The target is a bacterial four-helix bundle protein, or possibly one domain of it: MGEQIKSAKDLRVYKRAYDLSMEIFTISKTWPAEEKFSLTDQIRRSSRSVCANLREAWAKRRYEAHFVSKLTDADGETAETDTWLDYALDCGYIVADEHARLTEENRAVGSMLGSMLNNPQPFVIKKQ

The starting binder is a nanobody, numbered here sequentially along its chain: QVQLVESGGGLAKPGGSLRLSCVATGTNFTIVEAGWYRQAPGKDRELVAEIILKDFIYYADSVKGRFTISRDDAKNAVYLQMSDLKSEDTAVYYCNIIALEDIGGEEKHYDYWGQGTRVTVSS

Predicted starting complex, target first:
């Protein structure tokens, strides 16, 4: 029936952020080699960091302030990823339909993080 | 311990409406996230709609403008109002919730799935 959630990976926001980061990995495999240590590196780092910060937030959720702090870090990474997607479009590495789909998904992740930041209490565990 | 009871599925004609209900019963719990998923024969289960807390609502592109998710915290119920039904909406629909539960003075998060309710749209 019910399964205990032991990590953030069972949260919808995590699953969406993880899938998005994997899609970005896949599409960026064909980007020019000169981007390997610049745009490609930056977008992979920022998109993957969303999930890393979510895991950290989950681990720290006994303390609301720590939970919120890591969520704001994750939210910052979604904003950074949005920027890199714009560059990928303008540099010609992705097409308009691809950019629209990826930014919509990234902004959905950001909106989910915003909802959690507006009401973090149901995610915090305070019992002793 | 939470139990989910789903209802409201059945046969509909194209353009028709159905309302799915998912009622959670139990003690000392709070619904954190809720969603409706569906699985058509031969396809992977897909997210149809979700509601996180009270202010994030997501709909899959295929159902935007036709389906509405809502929750009633007094009844611990989650609803999916389905309108303008199409044959591609035919599937088994599953309710999913994440709950914060207080069991024996210890709070933990749990993931629950309903057993599914069948929706068939045929002309």
């Amino acid at each position: 029936m019910g399964e205990q959630i032991k990590s953030a990976k069972d949260l919808r926001v995590y699953k969406r952020a993880y899938d998005l980061s994997m899609e970005i990995f896949t599409i960026s495999k064909t980007w020019p080699a000169e981007e390997k240590f610049s745009l490609t590196d930056q977008i992979r780092r920022s998109s993957r960091s969303v999930c890393a910060n979510l895991r950290e937030a989950w681990a720290k959720r006994r303390y609301e302030a720590h939970f919120v702090s890591k969520l704001t870090d994750a939210d910052g990474e979604t904003a950074e990823t949005d920027t890199w997607l714009d560059y990928a479009l303008d540099c010609g590495y992705i097409v308009a339909d691809e950019h629209a789909r990826l930014t919509e998904e990234n902004r959905a992740v950001g909106s989910m993080l915003g909802s959690m930041l507006n009401n973090p209490q149901p995610f915090v565990i305070k019992k002793q | 311990q939470v139990q989910l009871v789903e209802s409201g599925g059945g046969l509909a004609k194209p353009g028709g409406s159905l309302r799915l209900s998912c009622v959670a019963t139990g003690t000392n719990f709070t619904i954190v996230e809720a969603g409706w998923y569906r699985q058509a024969p031969g396809k992977d289960r897909e997210l149809v709609a979700e509601i996180i807390l009270k202010d994030f609502i997501y709909y899959a592109d295929s159902v935007k403008g036709r389906f509405t998710i809502s929750r009633d915290d007094a009844k611990n119920a989650v609803y999916l109002q389905m309108s303008d039904l199409k044959s591609e909406d035919t599937a088994v629909y599953y309710c999913n919730i994440i709950a914060l539960e207080d069991i024996g003075g210890e709070e933990k998060h749990y993931d629950y799935w309903g057993q599914g309710t069948r929706v068939t749209v045929s002309s």

The site combines helices with loops near both ends of the target. The binder's CDR2 faces target helix residues R12, R16, S111, M112 and S115, while CDR1 touches P122 and F123. CDR3 runs along the target's N-terminus, M1 to I5, and reaches W58 and the C-terminal tail. All structures and changes in binding described here come from computation, not experiment.

Were the binder to take on K54->S and D111->R, its predicted binding would improve. Position 54 in CDR2 has no lasting contact either way. In CDR3, R111 keeps the aspartate's backbone hydrogen bond with target E3 and its contact with I5, and adds a hydrogen bond to the backbone of D10. Arginine's reach may outweigh the like charge of nearby target K15, although neither mutation is tested alone. This variant becomes the working design.

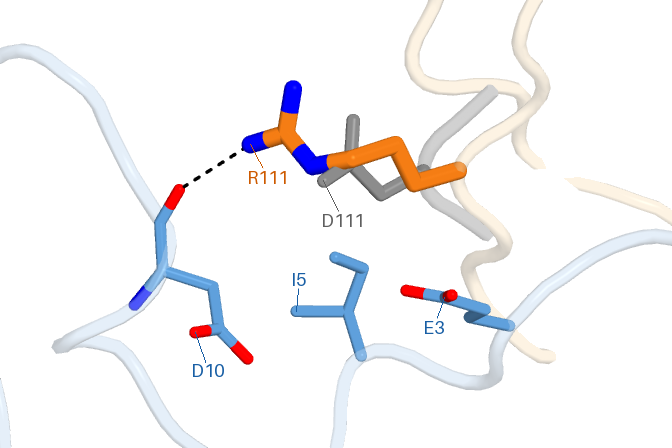
D111->R beside target E3, I5 and D10, with the old side chain gray, the new one orange and target residues blue. These views use one predicted model apiece and draw its polar contacts as dashes; some don't hold up in repeat predictions, and the text doesn't count them.

Per the model, E50->Y with H109->Q greatly impairs recognition of the target. In CDR2, tyrosine gives up the salt bridge with target R12, though it touches R12 and M112 and hydrogen-bonds to R16. In CDR3, glutamine gains hydrogen bonds to target R61 and the F123 backbone, but loses the histidine's packing against F123. The new bonds seemingly cannot replace the charge pair, the ring, or both.

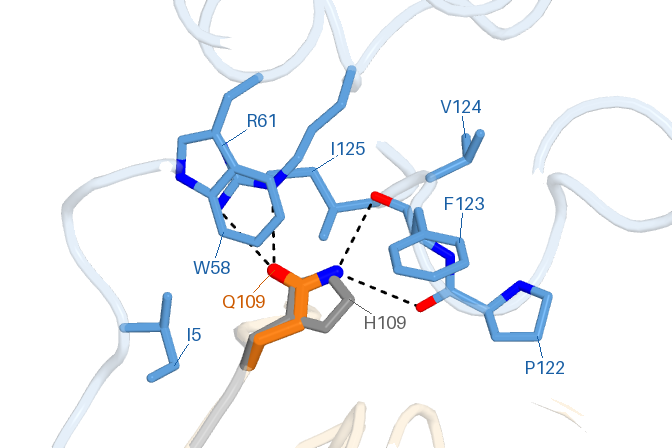
H109->Q among target I5, W58, R61, P122 and F123.

With D55->T and K108->R, predicted binding holds about level, and the working design stands. Threonine in CDR2 preserves the hydrogen bond to target S115, suggesting that a small polar group suffices there. In CDR3, arginine only grazes target Q4, as lysine does.

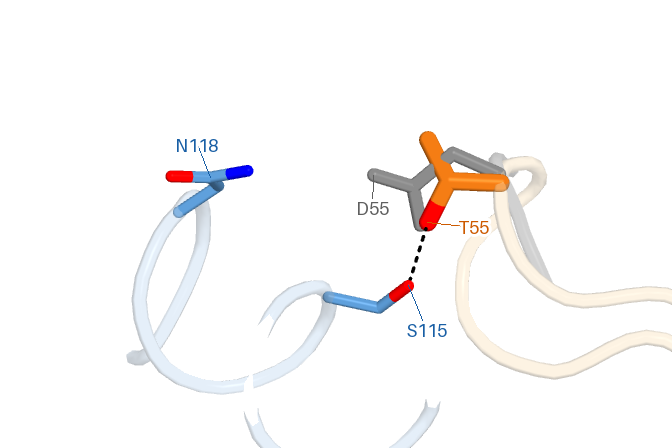
D55->T near target S115 and N118.

Introducing L100->F in CDR3 would leave modelled binding about the same, and it is not retained. The ring keeps leucine's contact with target P122 and extends to I125, but binder V32 loses touch with P122. The gains and losses may simply cancel.

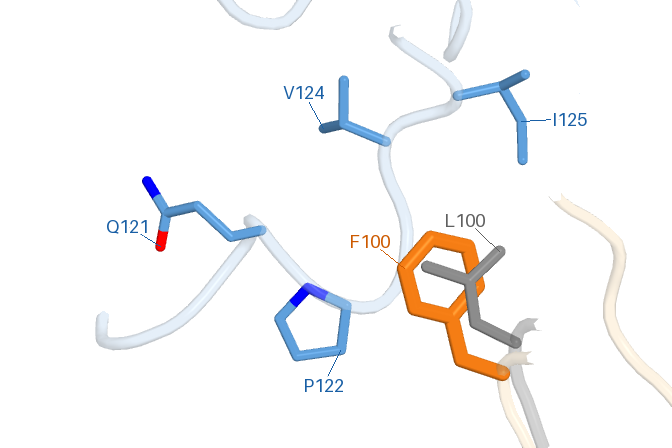
L100->F near target P122 and I125.

L53->G together with H109->F is predicted to weaken binding severely. Glycine removes the CDR2 side chain that rests against target N119, P122 and F123. Phenylalanine at 109 still meets target W58, R61 and F123, but cannot form histidine's hydrogen bond to the P122 backbone. Either loss could loosen the hold on this part of the target.

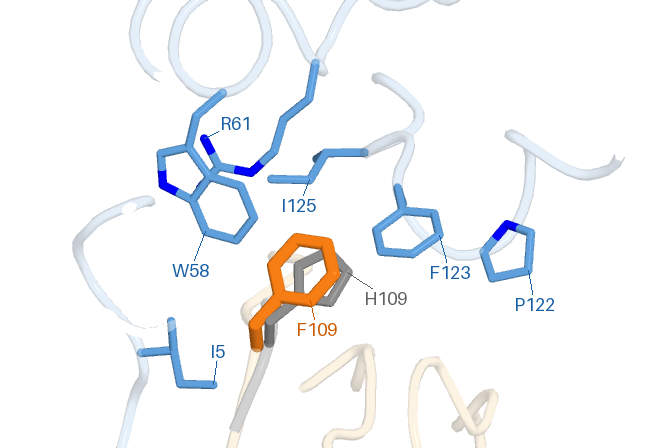
H109->F among target W58, R61, P122, F123 and I125.

For F56->M combined with L100->F, the computed consequence is weaker binding. Methionine in CDR2 touches the same target residues as phenylalanine, S111 and M112, while F100 again spans P122 and I125. Since L100->F alone is neutral, suspicion falls on position 56, where a flat, rigid ring may cover the helix better than a flexible chain.

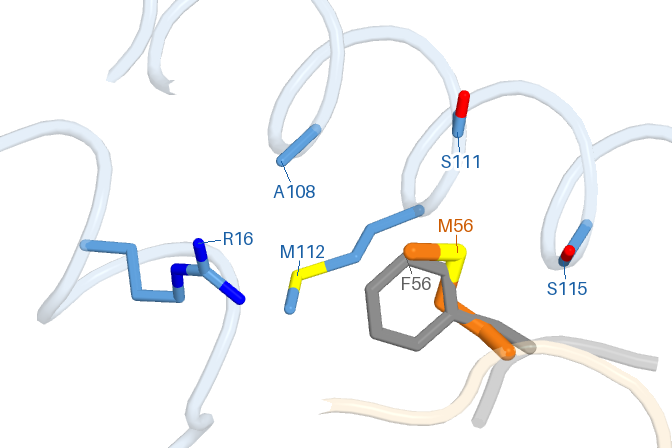
F56->M near target S111 and M112.

Were the binder to carry V32->Y and Y110->R, a large loss of binding would be expected. Tyrosine in CDR1 adds target L11 to valine's partners, P122 and F123. Arginine in CDR3 still follows target G2 to Q4, also reaching M1 and hydrogen-bonding to the G2 backbone. These added contacts do not explain the loss, though crowding at position 32 is conceivable.

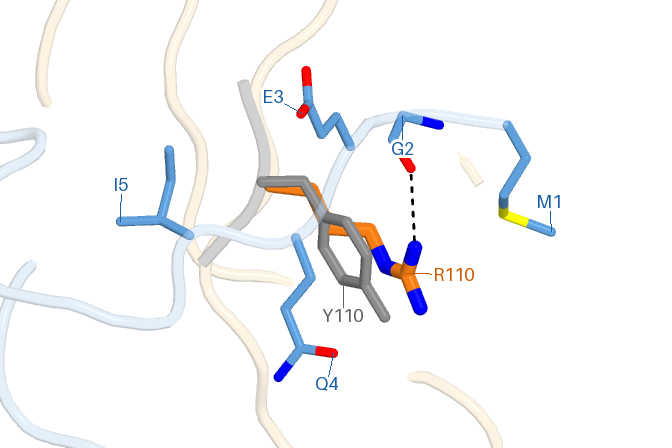
Y110->R along target M1 to I5.

According to the model, L100->I with E107->V sharply impairs recognition, and no reliable complex emerges. In the working design, these CDR3 residues hold the target's C-terminal region: L100 contacts P122, while E107 lies against I125 and hydrogen-bonds to the K126 backbone. Valine cannot make that side-chain bond, and both replacements branch close to the backbone, which might distort the loop.

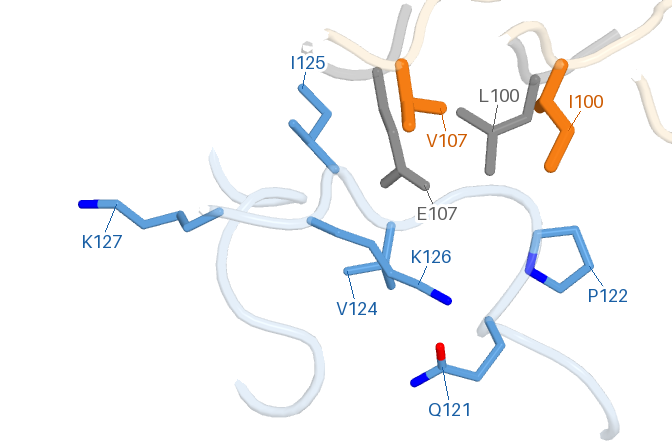
E107->V and L100->I near target P122, I125 and K126.

I98->Y paired with Y112->T makes predicted binding much worse, leaving the binder's placement uncertain. These CDR3 positions normally meet the target's N-terminus, I98 at I5 and Y112 at M1 and G2. Tyrosine may be too large for the first position, or threonine too small for the second.

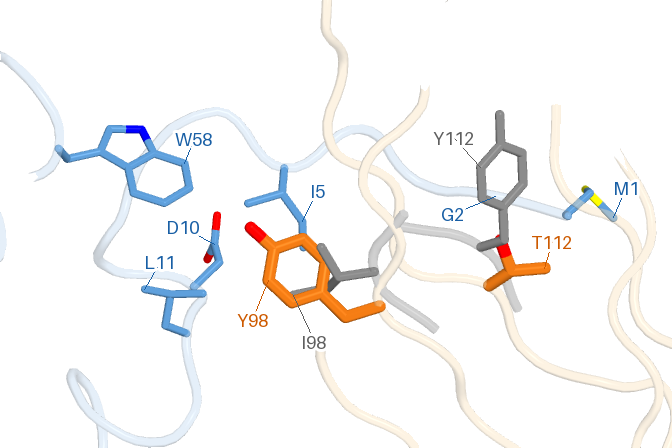
I98->Y and Y112->T near target M1, G2 and I5.

Adopting D55->Y and Y110->I would reduce modelled binding. Tyrosine at 55 trades the hydrogen bond to target S115 for contact with N118, and isoleucine at 110 keeps target G2 and E3 but no longer covers Q4. Each gives up an interaction that could account for the decline.

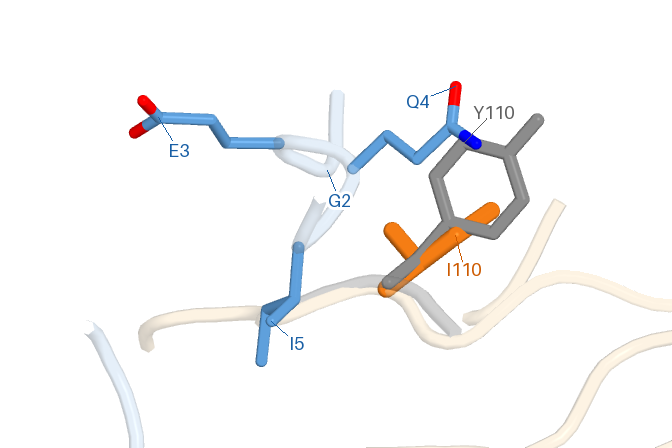
Y110->I beside target G2 to I5.

In the prediction, I52->G with Y110->G impairs recognition. Glycine at 52 loses contact with target M112, and nearby binder D55 loses its bond to S115. Glycine at 110 only brushes target E3 and I5. Removing these side chains presumably leaves gaps and makes both loops more flexible.

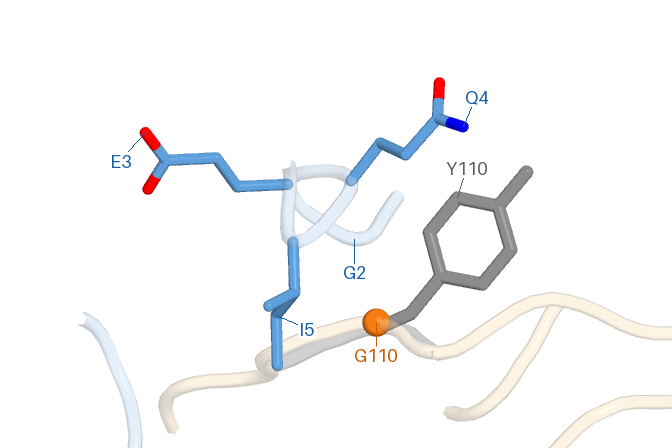
Y110->G beside target G2 to I5.

With H109->W alone, computed binding falls steeply and no dependable arrangement is found. The binder's histidine sits among target W58, R61 and F123 while hydrogen-bonding to the P122 backbone. Tryptophan can also donate a hydrogen bond, but its double ring is probably too large for this space.

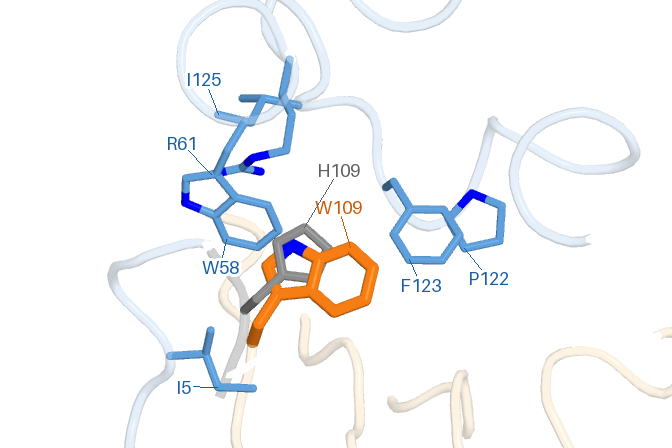
H109->W among target W58, R61, P122 and F123.

Were the binder to take on Y110->W, predicted binding would scarcely change, so the working design keeps tyrosine. Tryptophan covers the same target stretch, G2 to Q4. Either broad aromatic face appears adequate against this extended segment.

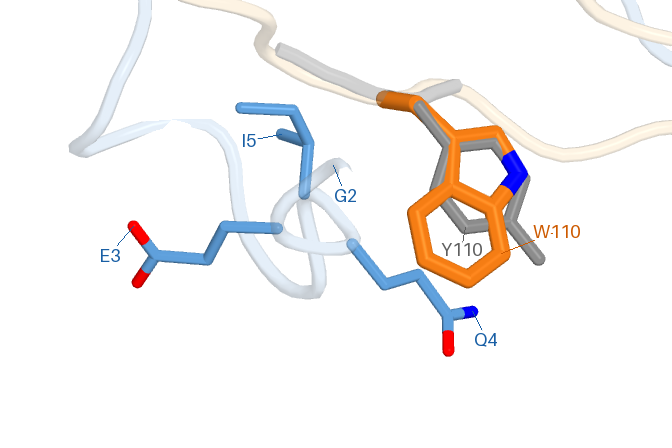
Y110->W along target G2 to I5.

Per the model, G105->A leaves recognition essentially intact, and it is not carried forward. This CDR3 position only skims target K127, and alanine adds a faint contact with Q128. A salt bridge appears between binder D102 and target K127 without evident benefit, perhaps because the tail is mobile.

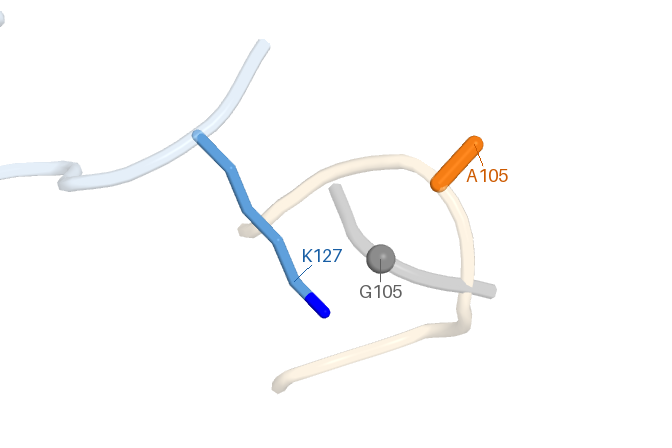
G105->A near target K127.

For H109->V, predicted binding worsens greatly, with no credible placement of the binder. Valine is shorter than histidine and has neither its ring to set against target W58 and F123 nor its donor for the P122 backbone. Together with the tryptophan result, this suggests that the position needs a close match in shape and polarity.

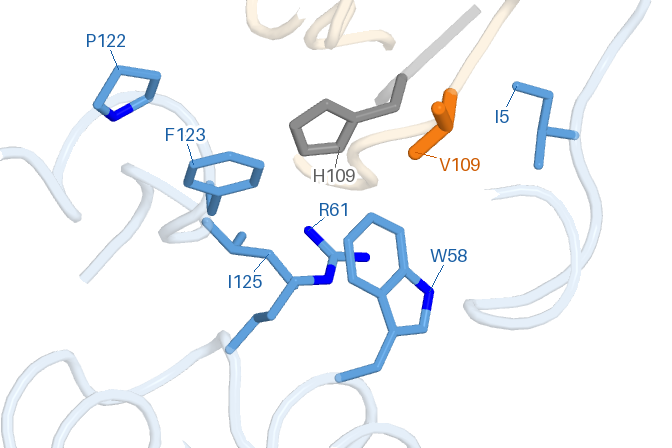
H109->V among target W58, R61, P122 and F123.

Making I52->V and Y58->H in CDR2 would improve modelled binding. Valine retains the contact with target M112, and histidine adds a hydrogen bond to R16, which tyrosine merely touches. Binder L53 now reaches target S115 and M116, and binder E33 bonds to the R12 backbone. The smaller side chains may let the loop settle closer, though their contributions cannot be separated. This becomes the working design.

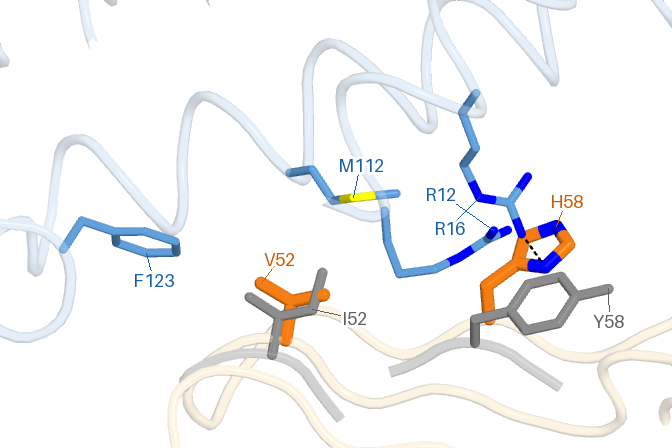
I52->V and Y58->H near target R12, R16 and M112.

H58->R is predicted to enhance recognition of the target, and it is retained. Arginine loses the hydrogen bond to target R16 but still lies against that residue and extends to A108. Binder F56 gains contact with target R16, V52 with R12, and E33 with L11. Broader packing is therefore a likelier explanation than charge, since the change puts one arginine beside another.

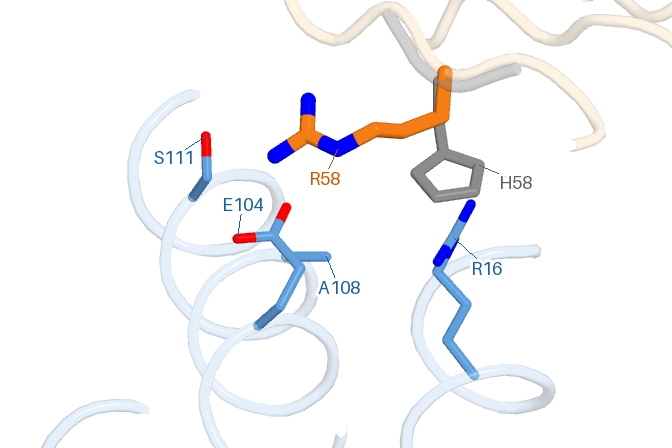
H58->R near target R16, E104, A108 and S111.

The best design overall carries I52->V, K54->S, Y58->R and D111->R. Its predicted binding is far better than that of the starting nanobody, and its interface is modelled with confidence.

Its sequence is: QVQLVESGGGLAKPGGSLRLSCVATGTNFTIVEAGWYRQAPGKDRELVAEIVLSDFIRYADSVKGRFTISRDDAKNAVYLQMSDLKSEDTAVYYCNIIALEDIGGEEKHYRYWGQGTRVTVSS

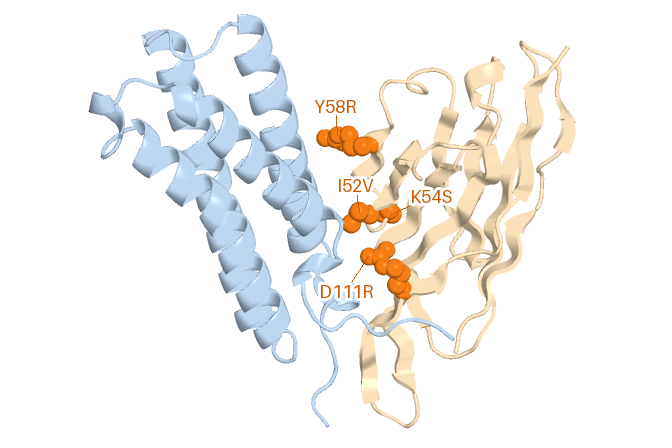
The final complex, with the target pale blue, the binder pale orange and side chains that differ from the start as orange spheres.

The predictions favor a binder that holds both the helical face and the terminal loops of this target. The clearest requirement is histidine at binder position 109, fitted against target W58 and F123 and bonded to the P122 backbone. Along the target's N-terminus, they favor an aromatic residue at 110 and arginine at 111, which reaches the D10 backbone. On the helices, the preferred binder residues are a compact hydrophobe at 52 against target M112, a small hydrogen-bonding group at 55 for S115, phenylalanine at 56, and arginine at 58 spanning R16 and A108.

On the weaker evidence of paired mutations, the predictions also favor keeping binder E50 for its salt bridges with target R12 and R16, the hydrophobic V32, L53 and I98, and the terminal contacts of E107 and Y112. Binder position 100 accepts leucine or phenylalanine, and 105 and 108 tolerate conservative changes. The changes to avoid are replacing H109, reducing packing side chains to glycine, and adding bulk at 32 or 98, since extra contacts alone do not ensure better predicted binding.